# A helical minibinder against the ribosomal silencing factor RsfS

A tryptophan on a β-strand, with the largest of all side chains, marked the site studied on RsfS, a bacterial ribosomal silencing factor. Around it lay aromatic, aliphatic and acidic residues, faced by two helices of a 77-residue minibinder. The structures and effects on binding described here were computed rather than measured, and are presumably reasonable guesses.

Target sequence: MEDKEIIDEIAKVIDEKKGEDIVVMDLTGVSETLDYFIIVTGSSQMHNKSMAQEIINSLKKKGVMMSHSEGYPEGEWILLDYGSVIVHIFMEDMRRYYQLERLWGDAKFTYIQNSRTSNK

Starting binder: PVRPPLYLAYRIAKSIDRARDITEATLEKYLSAWEFIFEKLKEFPDSEFDPEDLELAREVERVYDRTRRAAEALAAA

Predicted starting complex, target first:
């Protein structure tokens, strides 16, 4: 499965699970081993765990296996490693504190919004 | 704040180490960004890490040191 297809499936699951502020960071111009970060915010630790589990389940059904995970028990910052694509699931306060989006200012950003309203 | 994932720090360090053929300015951007994550990891005492995590933390430190030396070498050239 190609990176774009993996990203699209993850974004689809996050959207279905009502994840907020989905960002895809394209790192292909700045890293040889990391191609994409997907960053999302959940409303609670349990919501974060639910998103992580559904992402894992959905990709597994498509034959894509996770290579590593970290932070799942706490649910405040969950990392799911799919090789060239790394998923970050945050509580809002942790996302604002670490600001991964700002740490690599040369990365290209794509914001994926769940809402179709103009008041985003 | 929670401890940054050690595996994230590892993946970043490996990415930067493999990119040492790029410009000094780019290496400095990566090291500056990575340093924030590494410094936050240092705020957590060794007693809060399982033995396996301590081994990963040592590997992260080795890769980081190697990367920093490569950047310093480019700056000196």
């Amino acid at each position: 499965m190609e990176d774009k297809e993996i990203i699209d499936e993850i974004a689809k699951v996050i959207d279905e699970k009502k994840g907020e502020d989905i960002v895809v960071m394209d790192l292909t111009g700045v890293s040889e081993t990391l191609d994409y970060f997907i960053i999302v915010t959940g409303s609670s630790q349990m919501h974060n765990k639910s998103m992580a589990q559904e992402i894992i389940n959905s990709l597994k059904k498509k034959g894509v296996m996770m290579s590593h995970s970290e932070g799942y028990p706490e649910g405040e910052w969950i990392l799911l490693d799919y090789g060239s694509v790394i998923v970050h699931i945050f509580m809002e306060d942790m996302r604002r504190y670490y600001q991964l989006e700002r740490l690599w200012g040369d990365a290209k950003f794509t914001y994926i919004q769940n809402s179709r309203t103009s008041n985003k | 704040p929670v401890r940054p994932p050690l595996y994230l720090a590892y993946r970043i360090a490996k990415s930067i180490d493999r990119a040492r053929d790029i410009t000094e300015a780019t290496l400095e951007k990566y090291l500056s960004a990575w340093e924030f994550i590494f410094e936050k990891l240092k705020e957590f005492p060794d007693s809060e890490f399982d033995p396996e995590d301590l081994e990963l933390a040592r590997e992260v430190e080795r890769v980081y040191d190697r990367t920093r030396r490569a950047a310093e070498a480019l700056a000196a050239a």

Each candidate was made from the best design so far, the incumbent, and compared with it. All substitutions were in the binder, and target residues are identified as such throughout.

## The connecting loop and the second helix

The substitution p.Ala19Glu left predicted affinity essentially unchanged. Ala19, in the loop after the first helix, had no steady partner, and the glutamate only grazed the target's Glu32. The position seemed too peripheral for the added charge to matter, and the starting design remained the incumbent.

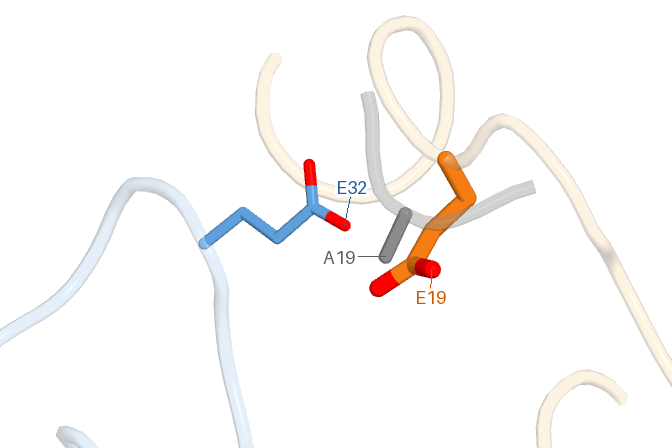
The p.Ala19Glu substitution beside target Glu32, with the old side chain in gray, the new one in orange and target residues in blue. Each close-up shows one of several predicted models, with close polar atoms joined by dashes; the text counts only contacts that most of the models share.

In the second helix, p.Ala33Ile was likewise expected to have little effect on affinity. Alanine touched the target's Leu103, and isoleucine reached its Trp104 as well. The extra hydrophobic contact may have been offset elsewhere, as binder Leu8 parted from target Phe37.

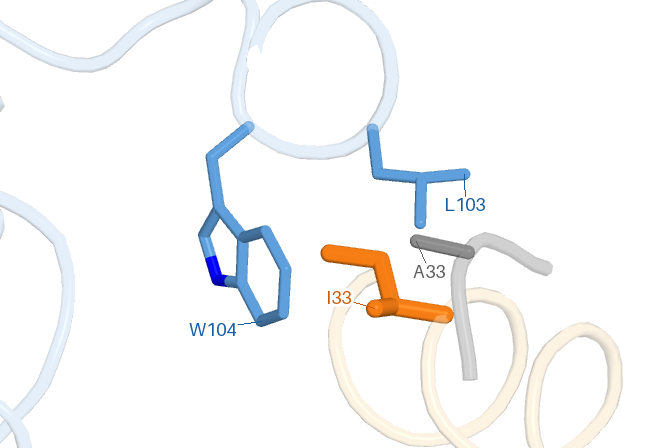
The p.Ala33Ile substitution with target Leu103 and Trp104.

The p.Lys29Arg candidate was neither a better nor a poorer predicted binder. Lysine had formed a salt bridge with the target's Asp106, whereas arginine merely brushed its Leu103. That ion pair therefore appeared dispensable in this pose.

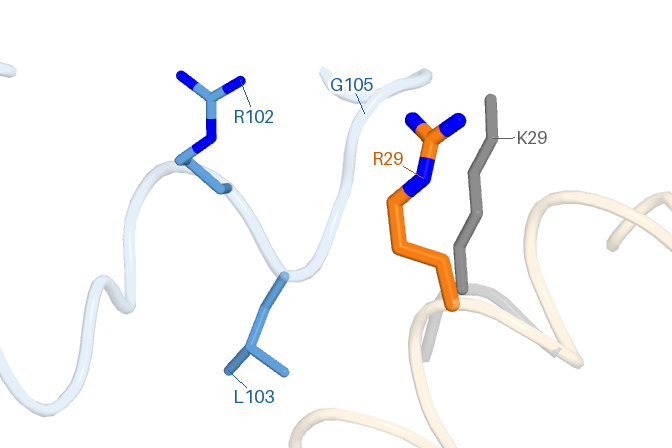
The p.Lys29Arg substitution near target Arg102, Leu103 and Gly105, with the old binder superposed on the new pose.

Further along the helix, p.Ile37Ala was predicted to impair binding severely. Isoleucine had rested against the target's Tyr98 and Leu103, and with alanine the binder could not be placed reliably. A methyl group was probably too small to cover this hydrophobic patch. The incumbent was retained.

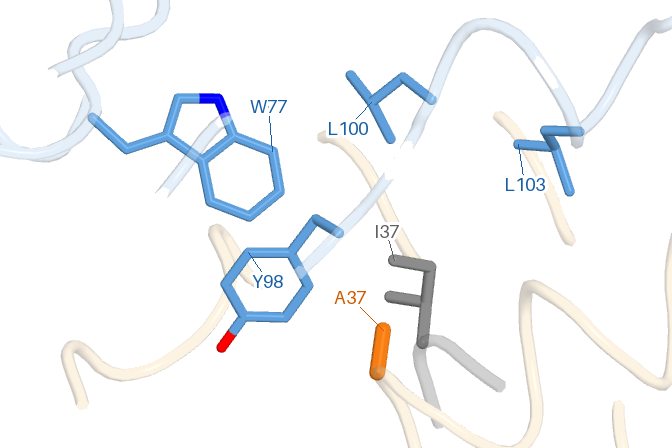
The p.Ile37Ala substitution with target Trp77, Tyr98, Leu100 and Leu103.

## The first helix and the target's sheet

A candidate combining p.Pro1Val, p.Arg11Phe, p.Arg18Gln and p.Phe36Val was a poorer predicted binder. Arg11 had formed a salt bridge with the target's Asp81 and hydrogen bonds to the backbone of its Thr33 and Gly83. Phenylalanine kept the nonpolar contacts with target Leu34 and Ile86 but could make none of those bonds. Meanwhile, Val1 lost target Tyr98, Val36 lost target Leu103, and Gln18 scarcely reached target Thr33, so the cost could not be assigned to one change.

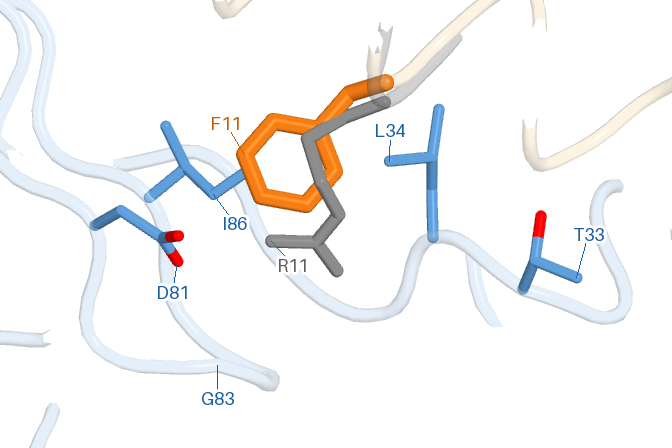
The p.Arg11Phe substitution with target Thr33, Leu34, Asp81, Gly83 and Ile86.

Together, p.Leu6Glu, p.Leu8Arg, p.Ile12Val and p.Phe36Thr were expected to reduce affinity greatly, and the binder's position became uncertain. Leu8 had sat among the target's Phe37, Trp77, Leu79 and His88, a largely nonpolar setting ill suited to arginine. That was a plausible cause, although Ile12 and Phe36 had also covered hydrophobic target residues and both were shortened. Leu6 had bonded to target Glu70 only through its backbone.

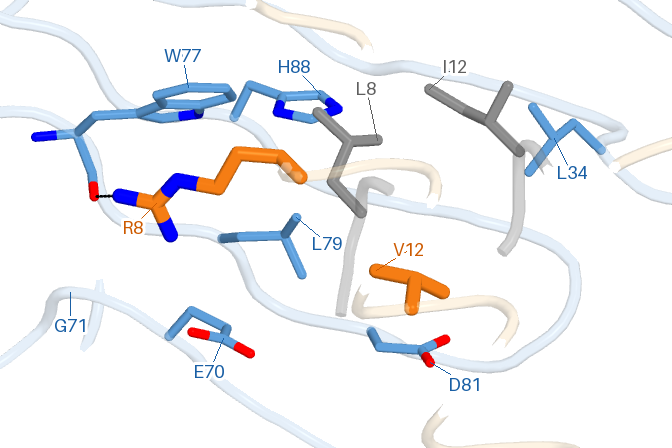
The p.Leu8Arg and p.Ile12Val substitutions near target Leu34, Trp77, Leu79, Asp81 and His88.

On its own, p.Leu8Ile was predicted to impair binding. No trustworthy arrangement emerged to compare with leucine's seat against target Phe37, Trp77, Leu79 and His88. Isoleucine has the same volume but branches nearer the backbone, which suggested that shape mattered here as well as hydrophobicity.

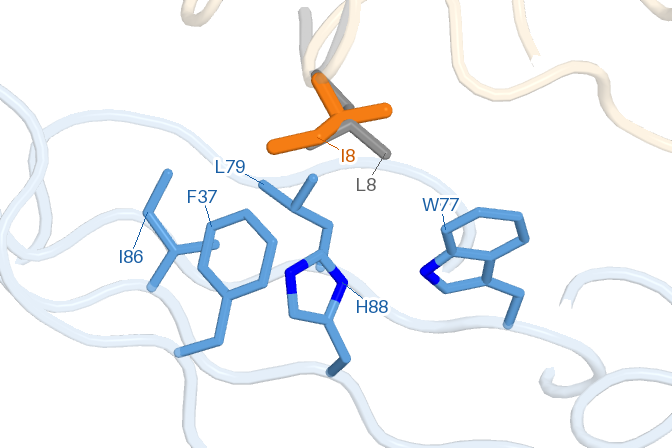
The p.Leu8Ile substitution with target Phe37, Trp77, Leu79, Ile86 and His88.

The combination of p.Pro1Gly, p.Leu6Val, p.Tyr7Asp and p.Arg11Lys gave a much poorer predicted binder, with no dependable placement. Tyr7 had lain against the target's His68 and hydrogen-bonded to its Asp81, so aspartate may have both removed a ring contact and repelled that carboxylate. Glycine also removed the Pro1 ring, which had touched target Met94, Tyr97 and Tyr98. The separate effects, including those of Val6 and Lys11, were unresolved.

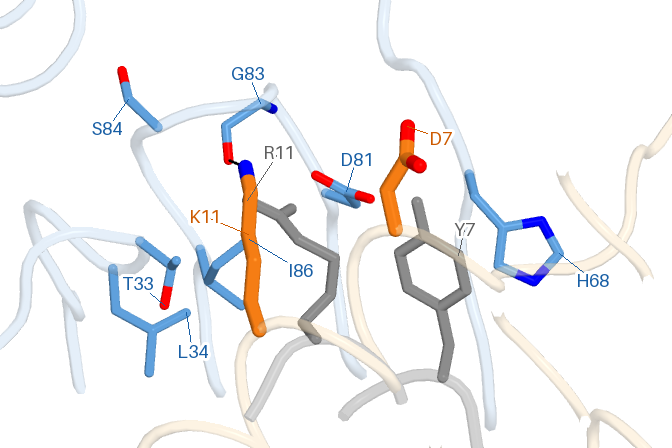
The p.Arg11Lys and p.Tyr7Asp substitutions near target His68, Asp81, Gly83 and Ile86.

The substitution p.Pro5Ala was expected to enhance affinity greatly, and this candidate became the incumbent. Proline had contacted the target's Glu70, Trp77 and Leu79, whereas alanine lay against its Trp77 and Tyr98. Binder Pro4 took over the former partners of Pro5, and Pro1 gained contact with target Glu76 and a backbone hydrogen bond to target Tyr98. Alanine is small and, unlike proline, can donate a helical hydrogen bond, which may have let the start of the helix settle more comfortably around the tryptophan.

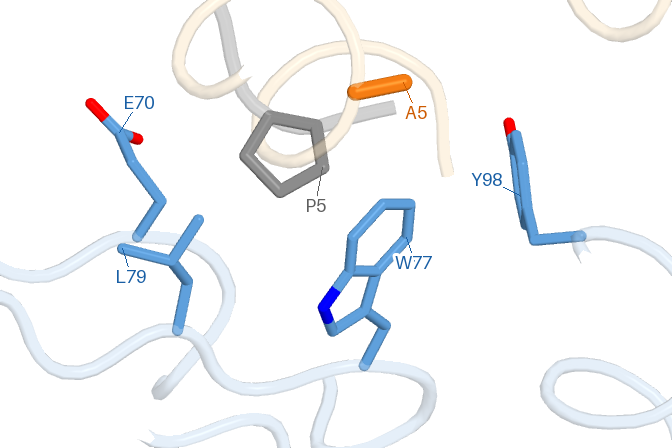
The p.Pro5Ala substitution with target Glu70, Trp77, Leu79 and Tyr98.

## The aromatic flanks and the acidic rim

A candidate carrying p.Ala5Phe, p.Lys29Ile, p.Leu41Phe and p.Glu43Leu was predicted to bind far less well. Phe5 kept target Trp77 but lost target Tyr98, perhaps because it was too bulky for alanine's niche. Ile29 touched the target's Val30 and Trp104 but gave up a backbone hydrogen bond to that tryptophan and the salt bridge to target Asp106. Neither Phe41 nor Leu43 found a steady partner, whereas Glu43 had touched target Tyr97. Any of these changes could have contributed.

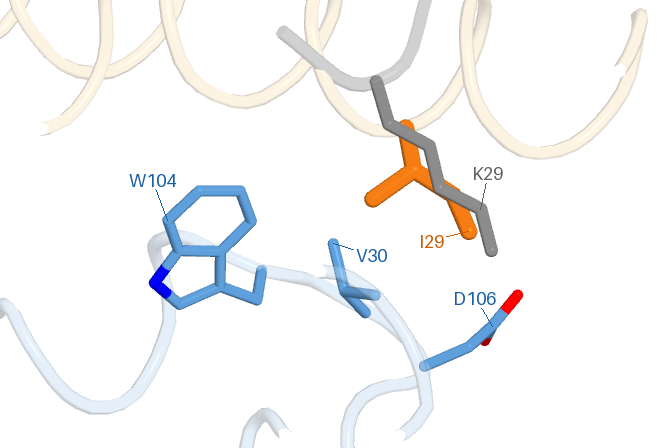
The p.Lys29Ile substitution with target Val30, Trp104 and Asp106.

Applied to the Ala5 incumbent, p.Ala33Ile was expected to reduce affinity. Alanine now touched both target Leu103 and Trp104, so isoleucine added no partner. Despite some gains elsewhere, binder Lys29 lost its backbone hydrogen bond to that tryptophan, and Leu8 left target His88. Bulk tolerated in the starting pose seemed to displace its neighbours in this one.

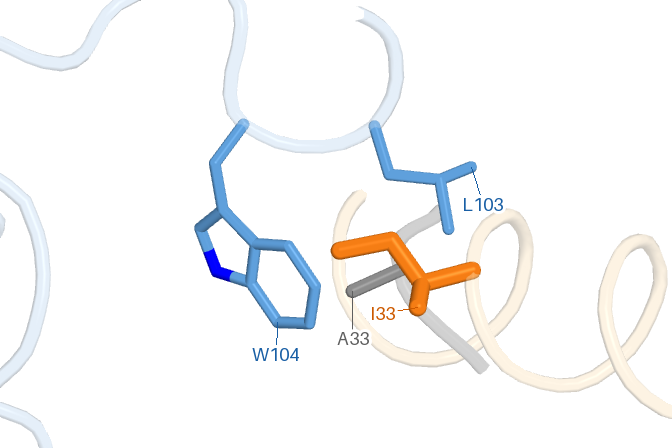
The p.Ala33Ile substitution in the Ala5 background, with target Leu103 and Trp104.

The p.Arg11Met candidate was a poorer predicted binder. Methionine preserved the contacts with the target's Leu34 and Ile86, but not the salt bridge to its Asp81 or the hydrogen bond to its Gly83 backbone. Because this change was made alone, it gave the clearest indication that a charged tip was useful here.

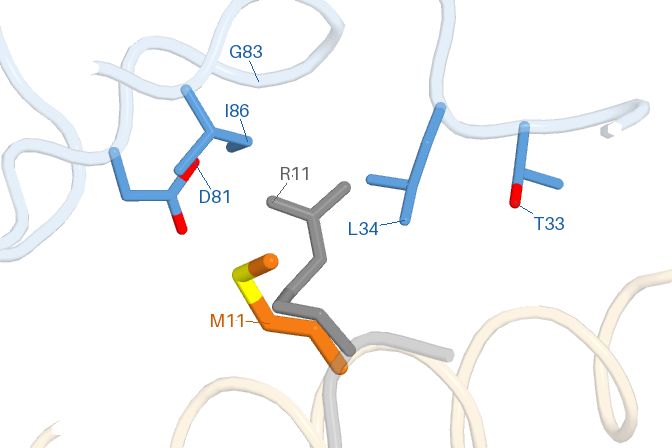
The p.Arg11Met substitution with target Thr33, Leu34, Asp81, Gly83 and Ile86.

Introducing p.Ile12Asp, p.Lys29Arg, p.Phe36His and p.Ile37Lys was predicted to impair binding drastically, and left the complex poorly defined. Ile12 had covered target Trp104, Ile37 had met target Leu103, and Phe36 had lain across target Gln99, Arg102 and Leu103. Putting charged or polar groups at these hydrophobic positions was a likelier cause than the conservative change at position 29, although none was isolated.

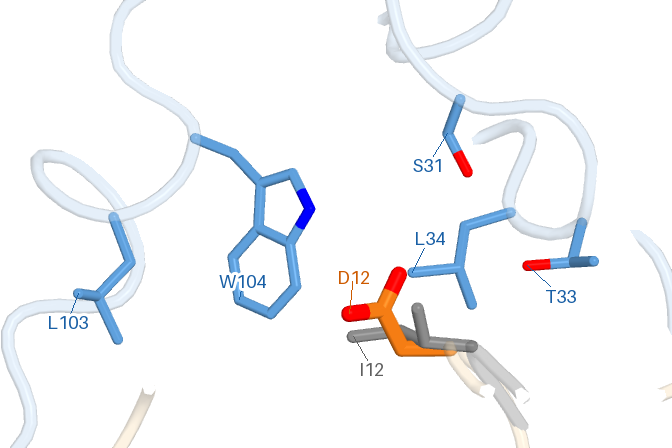
The p.Ile12Asp substitution near target Ser31, Leu34, Leu103 and Trp104.

Predicted affinity also fell steeply with p.Pro1Glu, p.Val2Ile, p.Leu8Met and p.Arg18Glu, and no reliable complex emerged. Leu8 had fitted against the target's Phe37, His88 and Leu100, where unbranched methionine may have sat less snugly. Glu1 and Glu18 replaced residues near target Glu76 and Glu32, respectively, so repulsion was another possibility. Val2 had made only marginal contact.

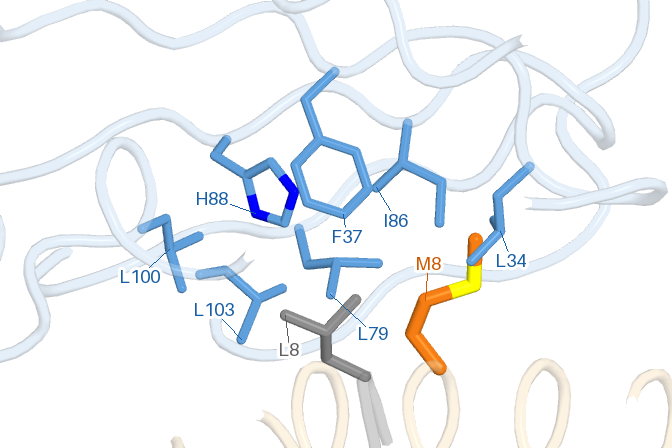
The p.Leu8Met substitution near target Phe37, His88 and Leu100, with the variant superposed on the earlier design's pose.

In the Ala5 background, p.Lys29Arg made no appreciable difference to predicted binding. Arginine kept the salt bridge to target Asp106 and the backbone hydrogen bond to target Trp104, and also leaned on that tryptophan and target Val30. The contacts did not explain why these additions brought no benefit, and the incumbent stood.

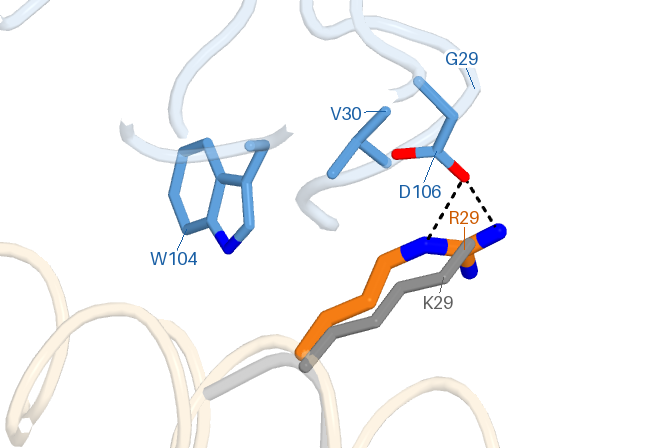
The p.Lys29Arg substitution with target Gly29, Val30, Trp104 and Asp106.

The substitution p.Pro4Tyr was expected to reduce affinity sharply. Tyrosine retained proline's contacts with the target's Glu70 and Trp77 but lost its Leu79. Binder Ala5 also came away from target Trp77 and Tyr98, suggesting that the large ring had levered the start of the helix out of its seat.

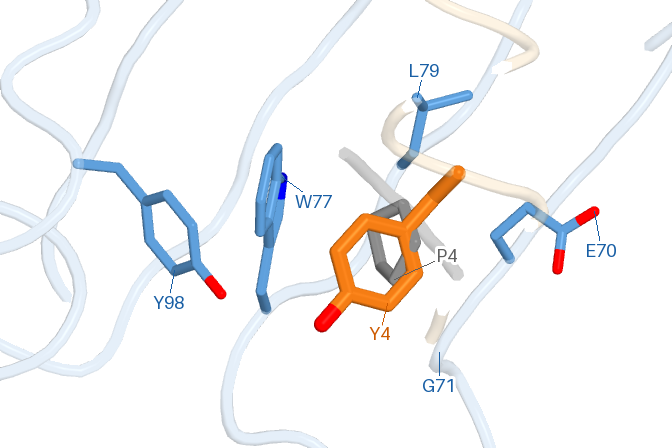
The p.Pro4Tyr substitution with target Glu70, Trp77, Leu79 and Tyr98.

## The target's loops and the face of the second helix

The candidate bearing p.Arg11Lys, p.Ala19Glu, p.Arg20Thr and p.Lys29Arg was a better predicted binder and became the incumbent. Lys11 preserved the salt bridge to target Asp81 and the hydrogen bond to the target's Gly83 backbone. Positions 19 and 20 had lacked steady partners, but both now hydrogen-bonded to target Glu32, Glu19 reaching its backbone despite the nearby like charge. Arg29 again added contact with target Val30 and Trp104. The newly anchored loop was a plausible source of the gain, but Thr20 and Lys11 were never tested alone, and Glu19 and Arg29 had each been neutral singly.

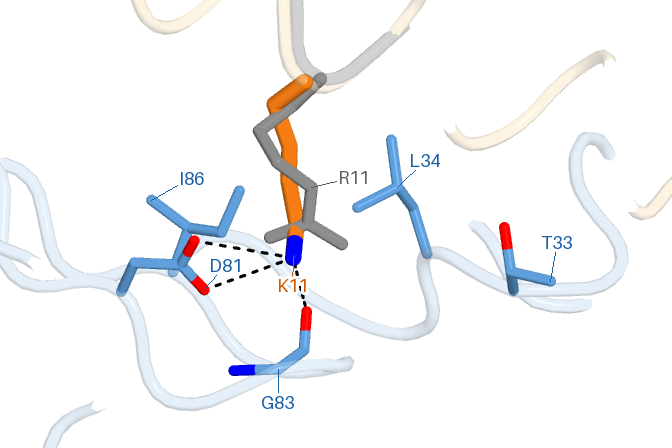
The p.Arg11Lys substitution with target Thr33, Leu34, Asp81, Gly83 and Ile86.

Combining p.Tyr30Glu, p.Phe36Tyr, p.Leu41Ala and p.Phe44Leu produced a far poorer predicted binder. Glu30 kept a hydrogen bond to target Ser31, and position 41 remained marginal to the interface. Tyr36 gained a hydrogen bond to the target's Tyr98 backbone but left its Gln99 and Arg102, while Leu44 retained target Tyr97 without Tyr98. Binder Lys11 also lost its bond to target Gly83. Poorer coverage by the second helix may have contributed, though no single substitution could be blamed.

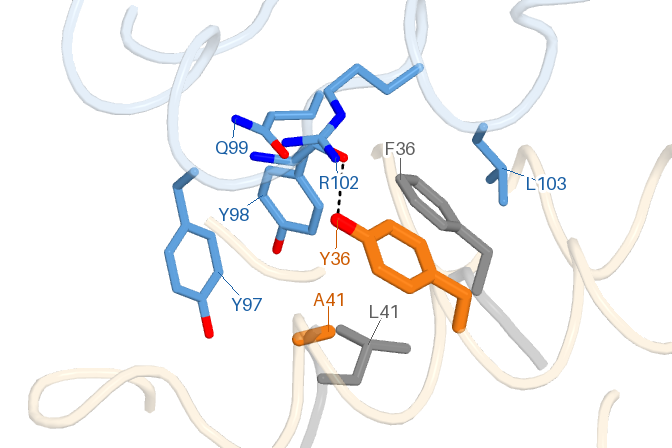
The p.Phe36Tyr and p.Leu41Ala substitutions near target Tyr97, Tyr98, Gln99, Arg102 and Leu103.

On this incumbent, p.Ala33Ile was predicted to impair binding. Alanine had touched both target Leu103 and Trp104, but isoleucine held only the tryptophan. Binder Leu8 again left target His88, and Lys11 lost its bond to target Gly83. Once alanine reached both partners, a larger side chain apparently served only to disturb the fit.

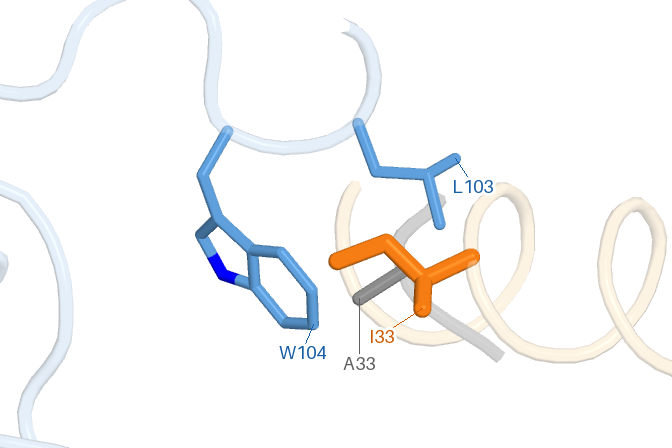
The p.Ala33Ile substitution in the Lys11 background, with target Leu103 and Trp104.

## The interface as a whole

The best design carried p.Pro5Ala, p.Arg11Lys, p.Ala19Glu, p.Arg20Thr and p.Lys29Arg. It was a far better predicted binder than the starting design, and its interface was modelled with confidence.

Final binder: PVRPALYLAYKIAKSIDRETDITEATLERYLSAWEFIFEKLKEFPDSEFDPEDLELAREVERVYDRTRRAAEALAAA

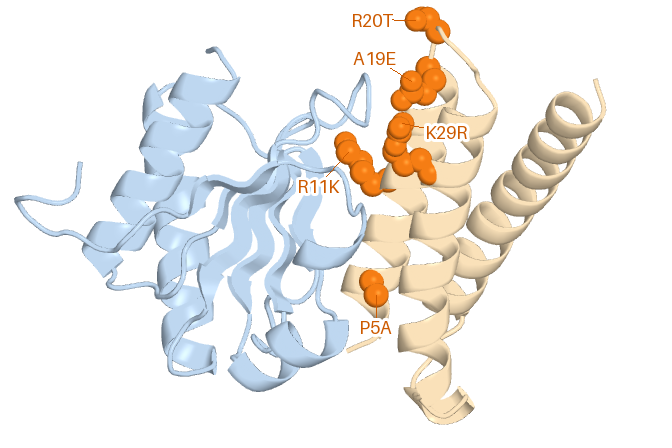
The final complex, with the target in pale blue, the binder in pale orange and side chains that differ from the start as orange spheres.

Around the target's Trp77 and Tyr98, the predictions favored compact binder residues: proline over tyrosine at position 4, and alanine over proline at position 5. They favored leucine at position 8, against target Phe37, His88 and Leu100, where even its isomer fared worse. At position 11 they favored a long, positively charged side chain, arginine or lysine, able to cross target Leu34 and Ile86 and pair with its Asp81.

Against target Leu103 and Trp104, the predictions favored isoleucine over alanine at binder position 37, but the reverse at position 33 once Ala5 was present. Lysine and arginine served equally at position 29. Evidence from combined substitutions, and thus weaker, supported keeping binder Tyr7, Ile12, Phe36 and Phe44, and offering hydrogen bonds from the connecting loop to target Glu32. The changes to avoid, on these predictions, were added bulk at the close-fitting positions, loss of the charge facing target Asp81, and, more tentatively, charged groups on the hydrophobic face.